Designing a minibinder against a Mesorhizobium invasion associated locus B family protein

How can a helical binder cover a surface where aromatic rings lie among amides and charges of both signs? Burying the rings is generally favorable, but polar groups stripped of water need new partners. This is the problem posed by a site, made mostly of strands and loops, on an invasion associated locus B family protein from an unclassified Mesorhizobium.

Target sequence: MGIKSVGAGIACLLVSTTWVQAAPRLLSRHGAWGVYSYRADTTRCYVLSVPVSKLPAGVDHGENFVTVSRTPVEEQPEAIMGYRLKPGSNINVVIADQRFSMFTQDNKAWLQNAGEDRSMISAMRAGSNMKLFATSWRGTQTQYVYSLMGLSAALQASSACK

Starting 90-residue minibinder: SDEFLRDMLFNEIFRSVRSRGFDLANRLKEKYGDDREAVYRAFEEEYEELMREIVSKKVIEGFDEEELFDRFSEKYGPQLFERIFDIVMR

Every structure and effect described here comes from computational prediction, not measurement. Each design makes a few swaps in the running best, which is initially the starting binder.

Design 1. L5F+F14D+I87L changes three nonpolar residues. Leu5 rests on target Ala22, Tyr38 and Ala40, Phe14 on target Phe103 and Trp110, and Ile87 on target Gln112. Predicted affinity worsens, and no reliable pose emerges. Putting a carboxylate against two aromatic rings is a plausible cost, though the swaps cannot be separated.

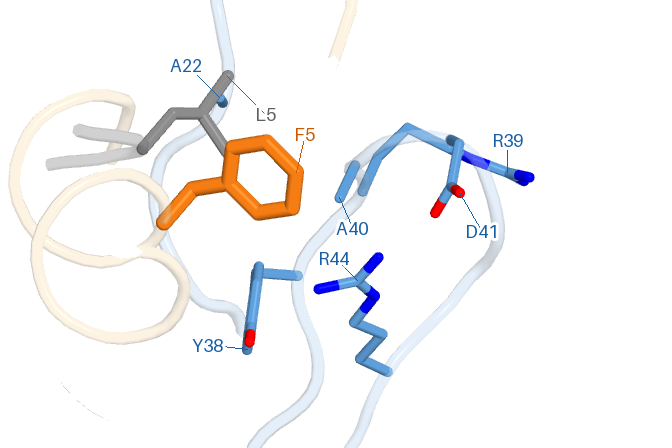
L5F is shown near target Ala22, Tyr38 and Ala40, with the old side chain gray, the new one orange and target residues blue. These views use one predicted model apiece and draw its polar contacts as dashes; the text counts only contacts that most of the models share.

Design 2. In E12I+L80I, Glu12 starts out salt-bridged to target Arg44, while Leu80 grazes target Phe103. When these swaps are applied, binding is predicted to weaken. The binder's placement becomes uncertain. Isoleucine cannot pair with arginine, so the lost bridge may be responsible.

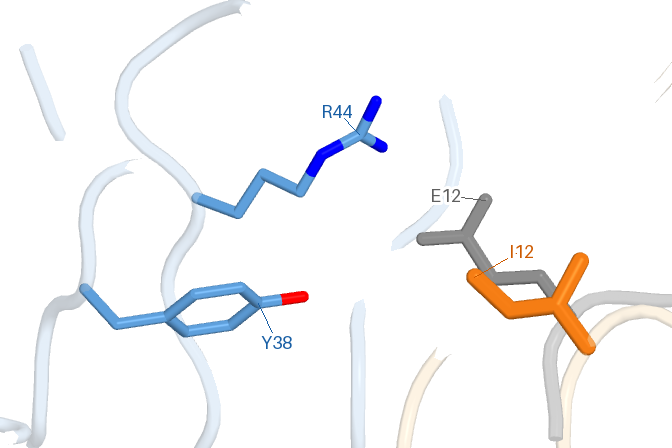
E12I is shown with target Tyr38 and Arg44.

Design 3. S1D+D70E+Y76S replaces Ser1, which brushes target Ala22 and Ala23, Asp70, which has no lasting contact, and Tyr76, which lies against target Gln105. The mutant is classed as about neutral for predicted affinity and is not kept. Asp1 and Ser76 make only glancing contacts, and Glu70 none. Binder Arg18 trades a hydrogen bond to target Gln112 for packing against target Phe103 and Trp110. The tyrosine ring seems dispensable.

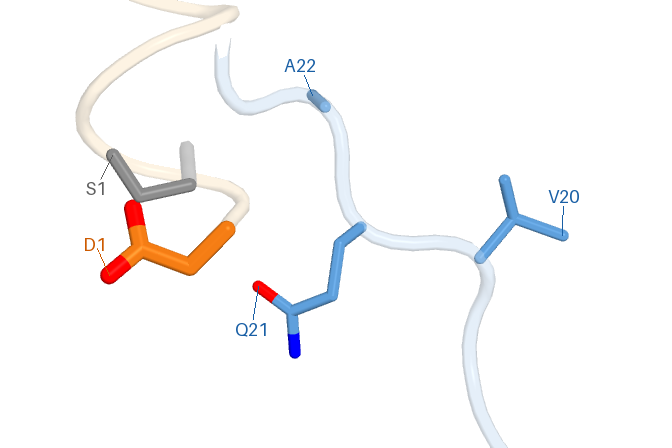
S1D is shown with target Val20, Gln21 and Ala22.

Design 4. R15T+R18I+Q79H alters three polar residues. Arg15 hydrogen-bonds to target Gln76, and Gln79 leans on target Gln105. Arg18 bonds to the target's backbone at Leu111 and Gln112 and pairs with its Asp117. When these swaps enter the running best, predicted binding declines. No clear pose forms, perhaps because threonine and isoleucine lack arginine's reach and charge.

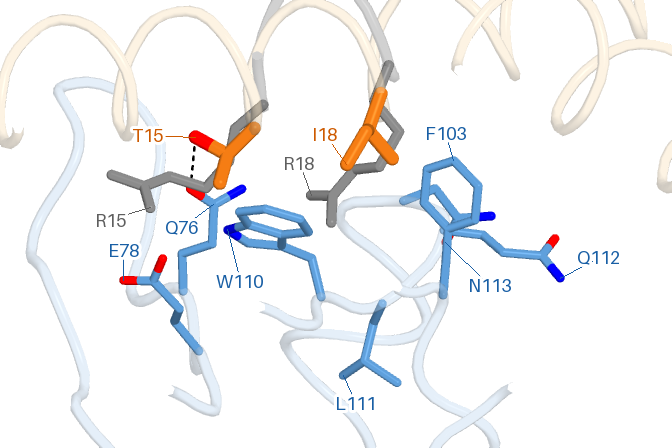
R18I and R15T are shown with target Gln76, Leu111 and Gln112.

Design 5. In S1D+D2N+N11D, the terminal Ser1 and Asp2 make little or no contact, while Asn11 hydrogen-bonds to target Glu78. For this variant, we'd expect stronger binding than the running best's, and all three swaps carry forward. Asp11 forms a salt bridge with target Lys108, and binder Arg15 gains a hydrogen bond to target Ser69. Asp1 and Asn2 remain peripheral, so the likeliest reading is that the new bridge outweighs repulsion from nearby target Glu78.

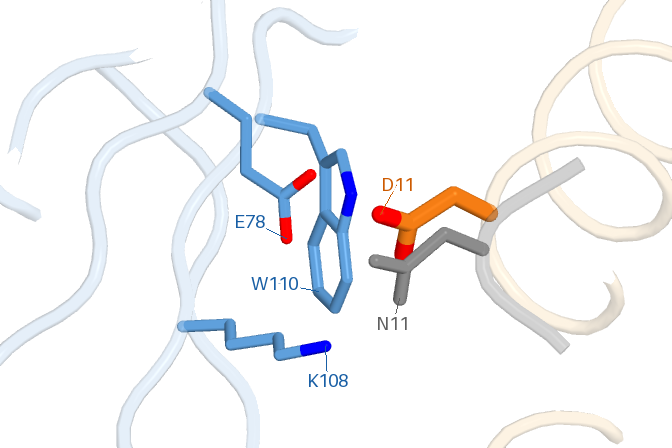
N11D is shown with target Glu78, Lys108 and Trp110.

Design 6. N2W+R15H+K75I comes next. Asn2 skims target Gln21 and Ala22, Arg15 engages target Ser69, Gln76 and Glu78, and Lys75 has a backbone hydrogen bond with target Gln105 and a salt bridge with target Asp106. Predicted affinity worsens sharply, leaving no trustworthy pose. Histidine is short and mostly neutral, and isoleucine is uncharged, so two salt bridges are probably forfeited.

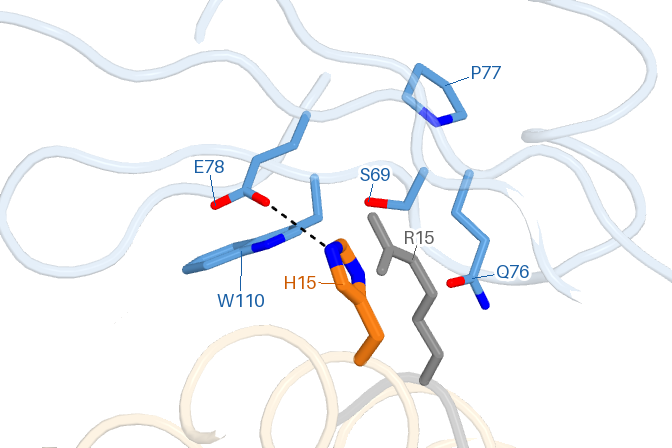
R15H is shown with target Ser69, Gln76 and Glu78.

Design 7. L5K+E12Q+R15E changes the charge of Leu5, beside target Tyr38, and of Glu12 and Arg15, the partners of target Arg44 and Glu78. When it is applied, modelled binding weakens greatly. The new contacts are unresolved, but each swap looks costly: lysine brings charge to a nonpolar patch, glutamine neutralizes a bridge, and glutamate would face another acid.

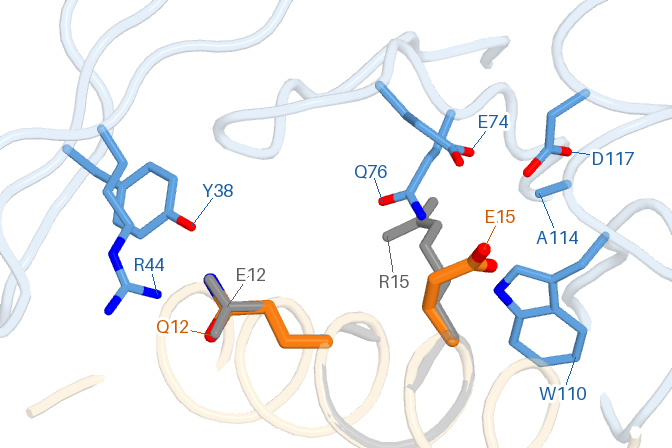
R15E and E12Q are shown with target Arg44, Glu74 and Gln76.

Design 8. E12L+R18Q+Q79L replaces Glu12 and Arg18, which pair with target Arg44 and Asp117, and Gln79, which hydrogen-bonds to target Gln105. When it is introduced into the running best, predicted binding declines steeply. The binder cannot be placed reliably. Neutral side chains presumably fail to make up for the two salt bridges.

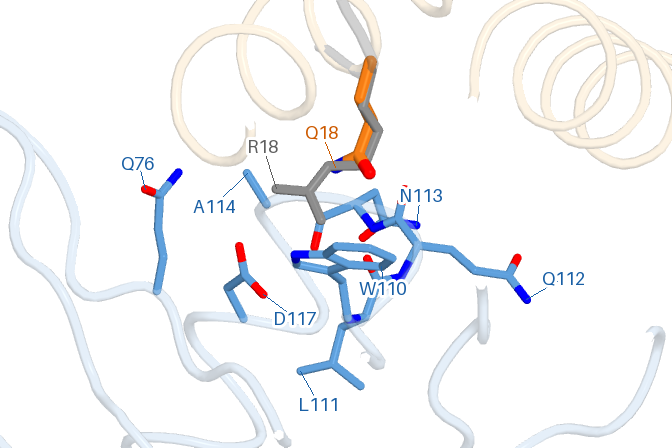
R18Q is shown with target Leu111, Gln112 and Asp117.

Design 9. D1Y+D11S removes two acids: Asp1, with no steady partner, and Asp11, which bridges to target Lys108. For this variant, we'd expect weaker binding than the running best's. Although the pose is uncertain, the result fits the idea that the bridge is worth more than relief from target Glu78's repulsion.

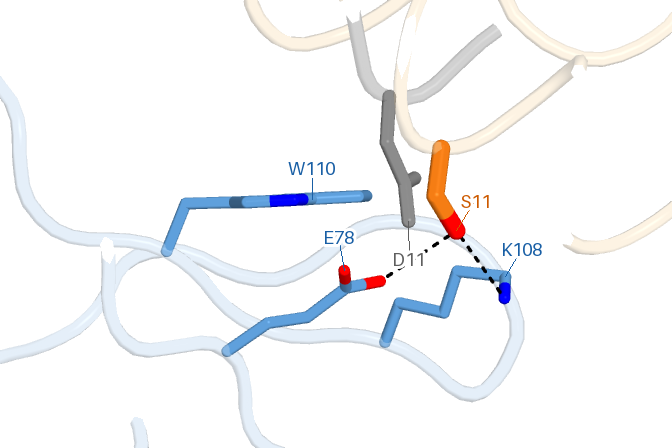
D11S is shown with target Glu78, Lys108 and Trp110.

Design 10. Y76S+Q79E+R83I reworks helix 4. Tyr76 lies against target Gln105 and Trp110, Gln79 bonds to target Gln105, and Arg83 bonds to target Asn90 while resting on target Phe103. Predicted affinity improves greatly, making this the running best. Ile83 covers target Phe103 and Gln105, Ser76 has a backbone hydrogen bond with that glutamine, and binder Phe22 now reaches target Phe103. Better nonpolar packing may explain the gain, despite Glu79 sitting near target Asp106, but no single swap can claim it.

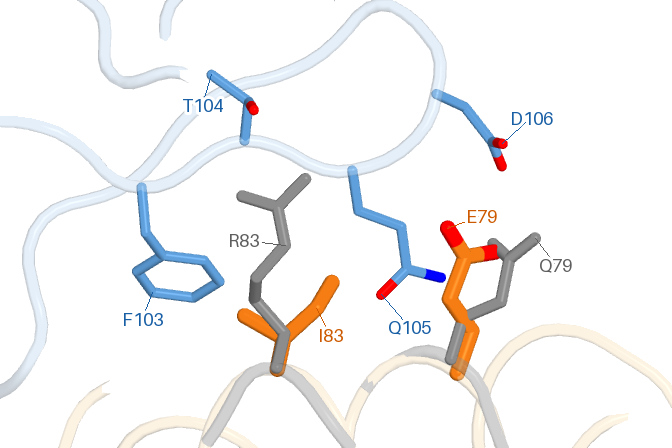
R83I and Q79E are shown with target Phe103, Gln105 and Asp106.

Design 11. M8K+F14T+R18M alters helix 1. Met8 contacts target Tyr38 and Tyr46, Phe14 covers target Phe103, Gln105 and Trp110, and Arg18 engages target Phe103, Leu111 and Asp117. The mutant is predicted to be strongly affinity-reducing. Lys8 loses target Tyr46, Thr14 loses target Gln105, and Met18 keeps only target Phe103. Thinner packing and the loss of arginine's polar bonds probably add up.

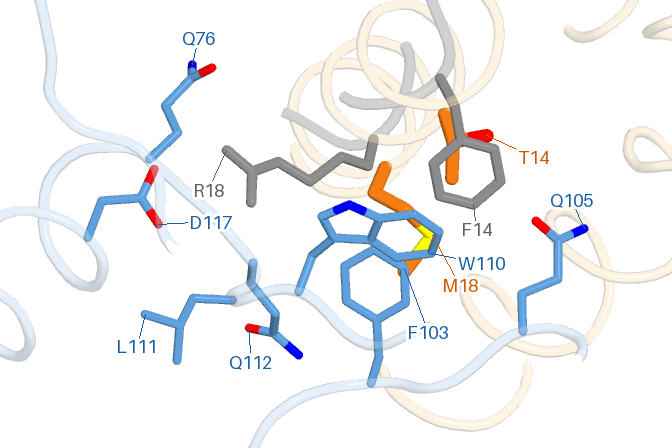
R18M and F14T are shown with target Phe103, Trp110 and Asp117.

Design 12. In S19V+G21A, Ser19 lightly touches target Gln112, Asn113 and Ala114, while Gly21 has no stable contact. When these swaps enter the running best, predicted binding improves, and both are kept. Val19 still only grazes the target and Ala21 stays clear, so contacts do not explain the gain. Alanine in place of flexible glycine may steady helix 1.

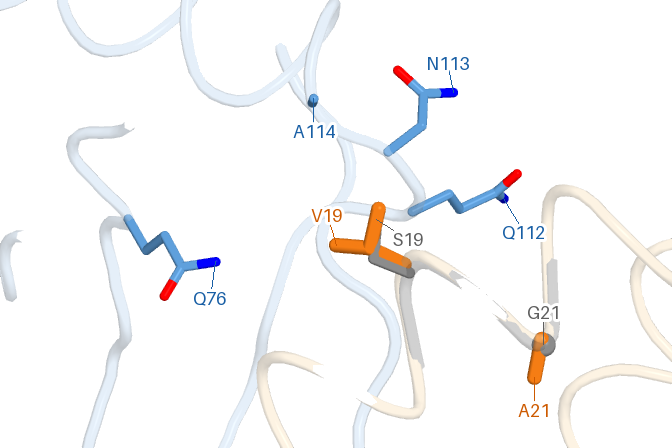
S19V and G21A are shown with target Gln112, Asn113 and Ala114.

Design 13. S56K+I60E+E79Q changes Ser56, which has no target partner, Ile60, a loop residue against target Ala40 and Asp41, and Glu79, now hydrogen-bonded to target Gln105. For this variant, we'd expect much weaker binding than the running best's. Gln79 keeps the bond and Lys56 stays clear, but Glu60 disengages, the pose shifts, and binder Phe4 loses target Ala22, Ala23 and Tyr38. Repulsion between Glu60 and target Asp41 is a plausible trigger.

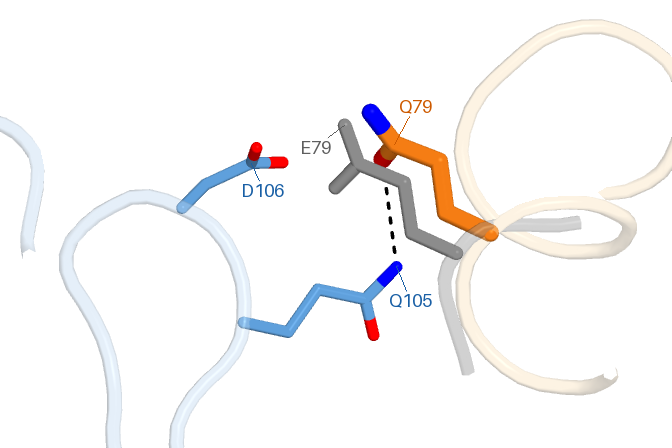
E79Q is shown with target Gln105 and Asp106.

Design 14. In F14D+R15K+I83V, Phe14 starts on target Gln105 and Trp110, Arg15 on target Gln76 and Glu78, and Ile83 on target Phe103 and Gln105. When the swaps are applied, binding is expected to weaken greatly. Asp14 finds a salt bridge with target Lys108, but both it and Val83 lose target Gln105, and Lys15 no longer bridges to target Glu78. A new ion pair apparently cannot repay those losses.

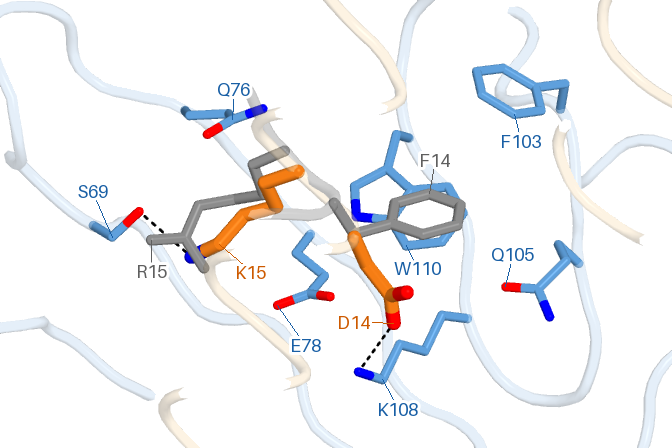
R15K and F14D are shown with target Glu78, Lys108 and Trp110.

Design 15. F14E+V19M+E79K replaces Phe14, on target Gln105 and Trp110, Val19, at the interface's edge, and Glu79, bonded to target Gln105 near target Asp106. Predicted affinity worsens sharply, with no dependable pose. Lysine might suit the neighboring acid, so suspicion falls mainly on again exchanging Phe14's ring for a charge.

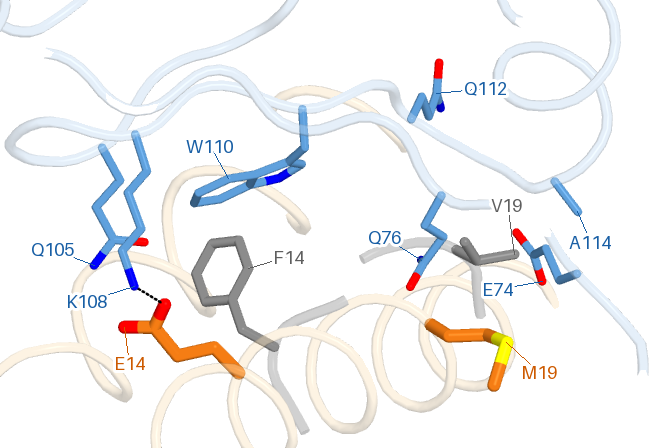
F14E and V19M are shown with target Gln105, Trp110 and Gln112.

Design 16. In V19L+Y40R+E61S, Val19 brushes target Gln76, Gln112 and Ala114, while Tyr40 and Glu61 have no lasting contacts. The mutant is classed as roughly neutral for predicted affinity and is not kept. Leu19 settles against target Asn113, Ser61 gains a backbone hydrogen bond with target Asp41, and Arg40 stays clear. These extra contacts at the rim seem to add little.

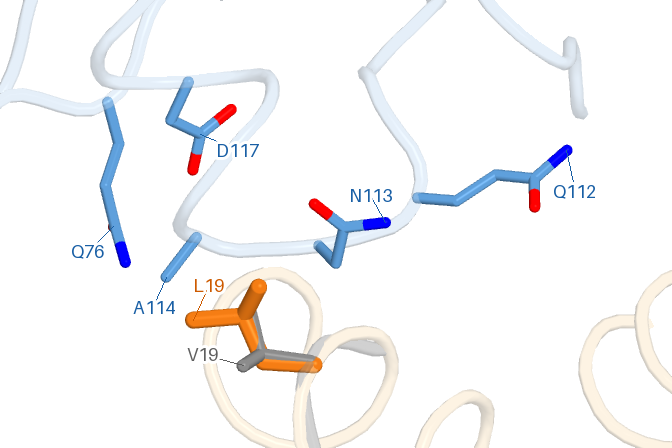
V19L is shown with target Gln112, Asn113 and Ala114.

The overall best is design 12, which carries S1D+D2N+N11D+S19V+G21A+Y76S+Q79E+R83I. Its interface is confidently modelled, and its predicted binding is far better than the starting binder's.

Final sequence: DNEFLRDMLFDEIFRSVRVRAFDLANRLKEKYGDDREAVYRAFEEEYEELMREIVSKKVIEGFDEEELFDRFSEKSGPELFEIIFDIVMR

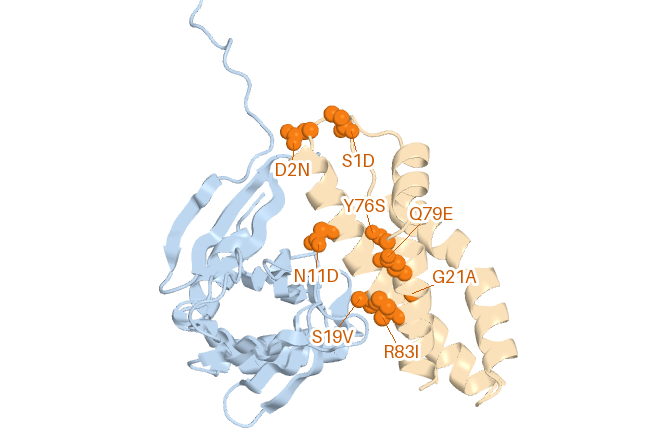
The final complex is shown with the target pale blue, the binder pale orange and side chains that differ from the start as orange spheres.

The predictions favor a binder that covers this target's aromatic rings with nonpolar side chains. On helix 1, Phe4, Leu5 and Met8 gather around target Tyr38, and Phe14 lies on target Trp110. Binder Phe22, Leu80, Ile83 and Ile87 surround target Phe103, while Ile60 rests by target Ala40. The favored charges are acids at binder positions 11 and 12, for target Lys108 and Arg44, and arginines at 15 and 18, for target Glu78 and Asp117. Serine suffices at 76, and the pairing of Val19 with Ala21 is favored.

Because swaps always come in groups, these preferences are inferences. The predictions argue most consistently against a polar or acidic residue at binder position 14, a neutral one at 12, and replacing Arg15 or Arg18. On thinner evidence, they also disfavor charges at 5, 8 and 60.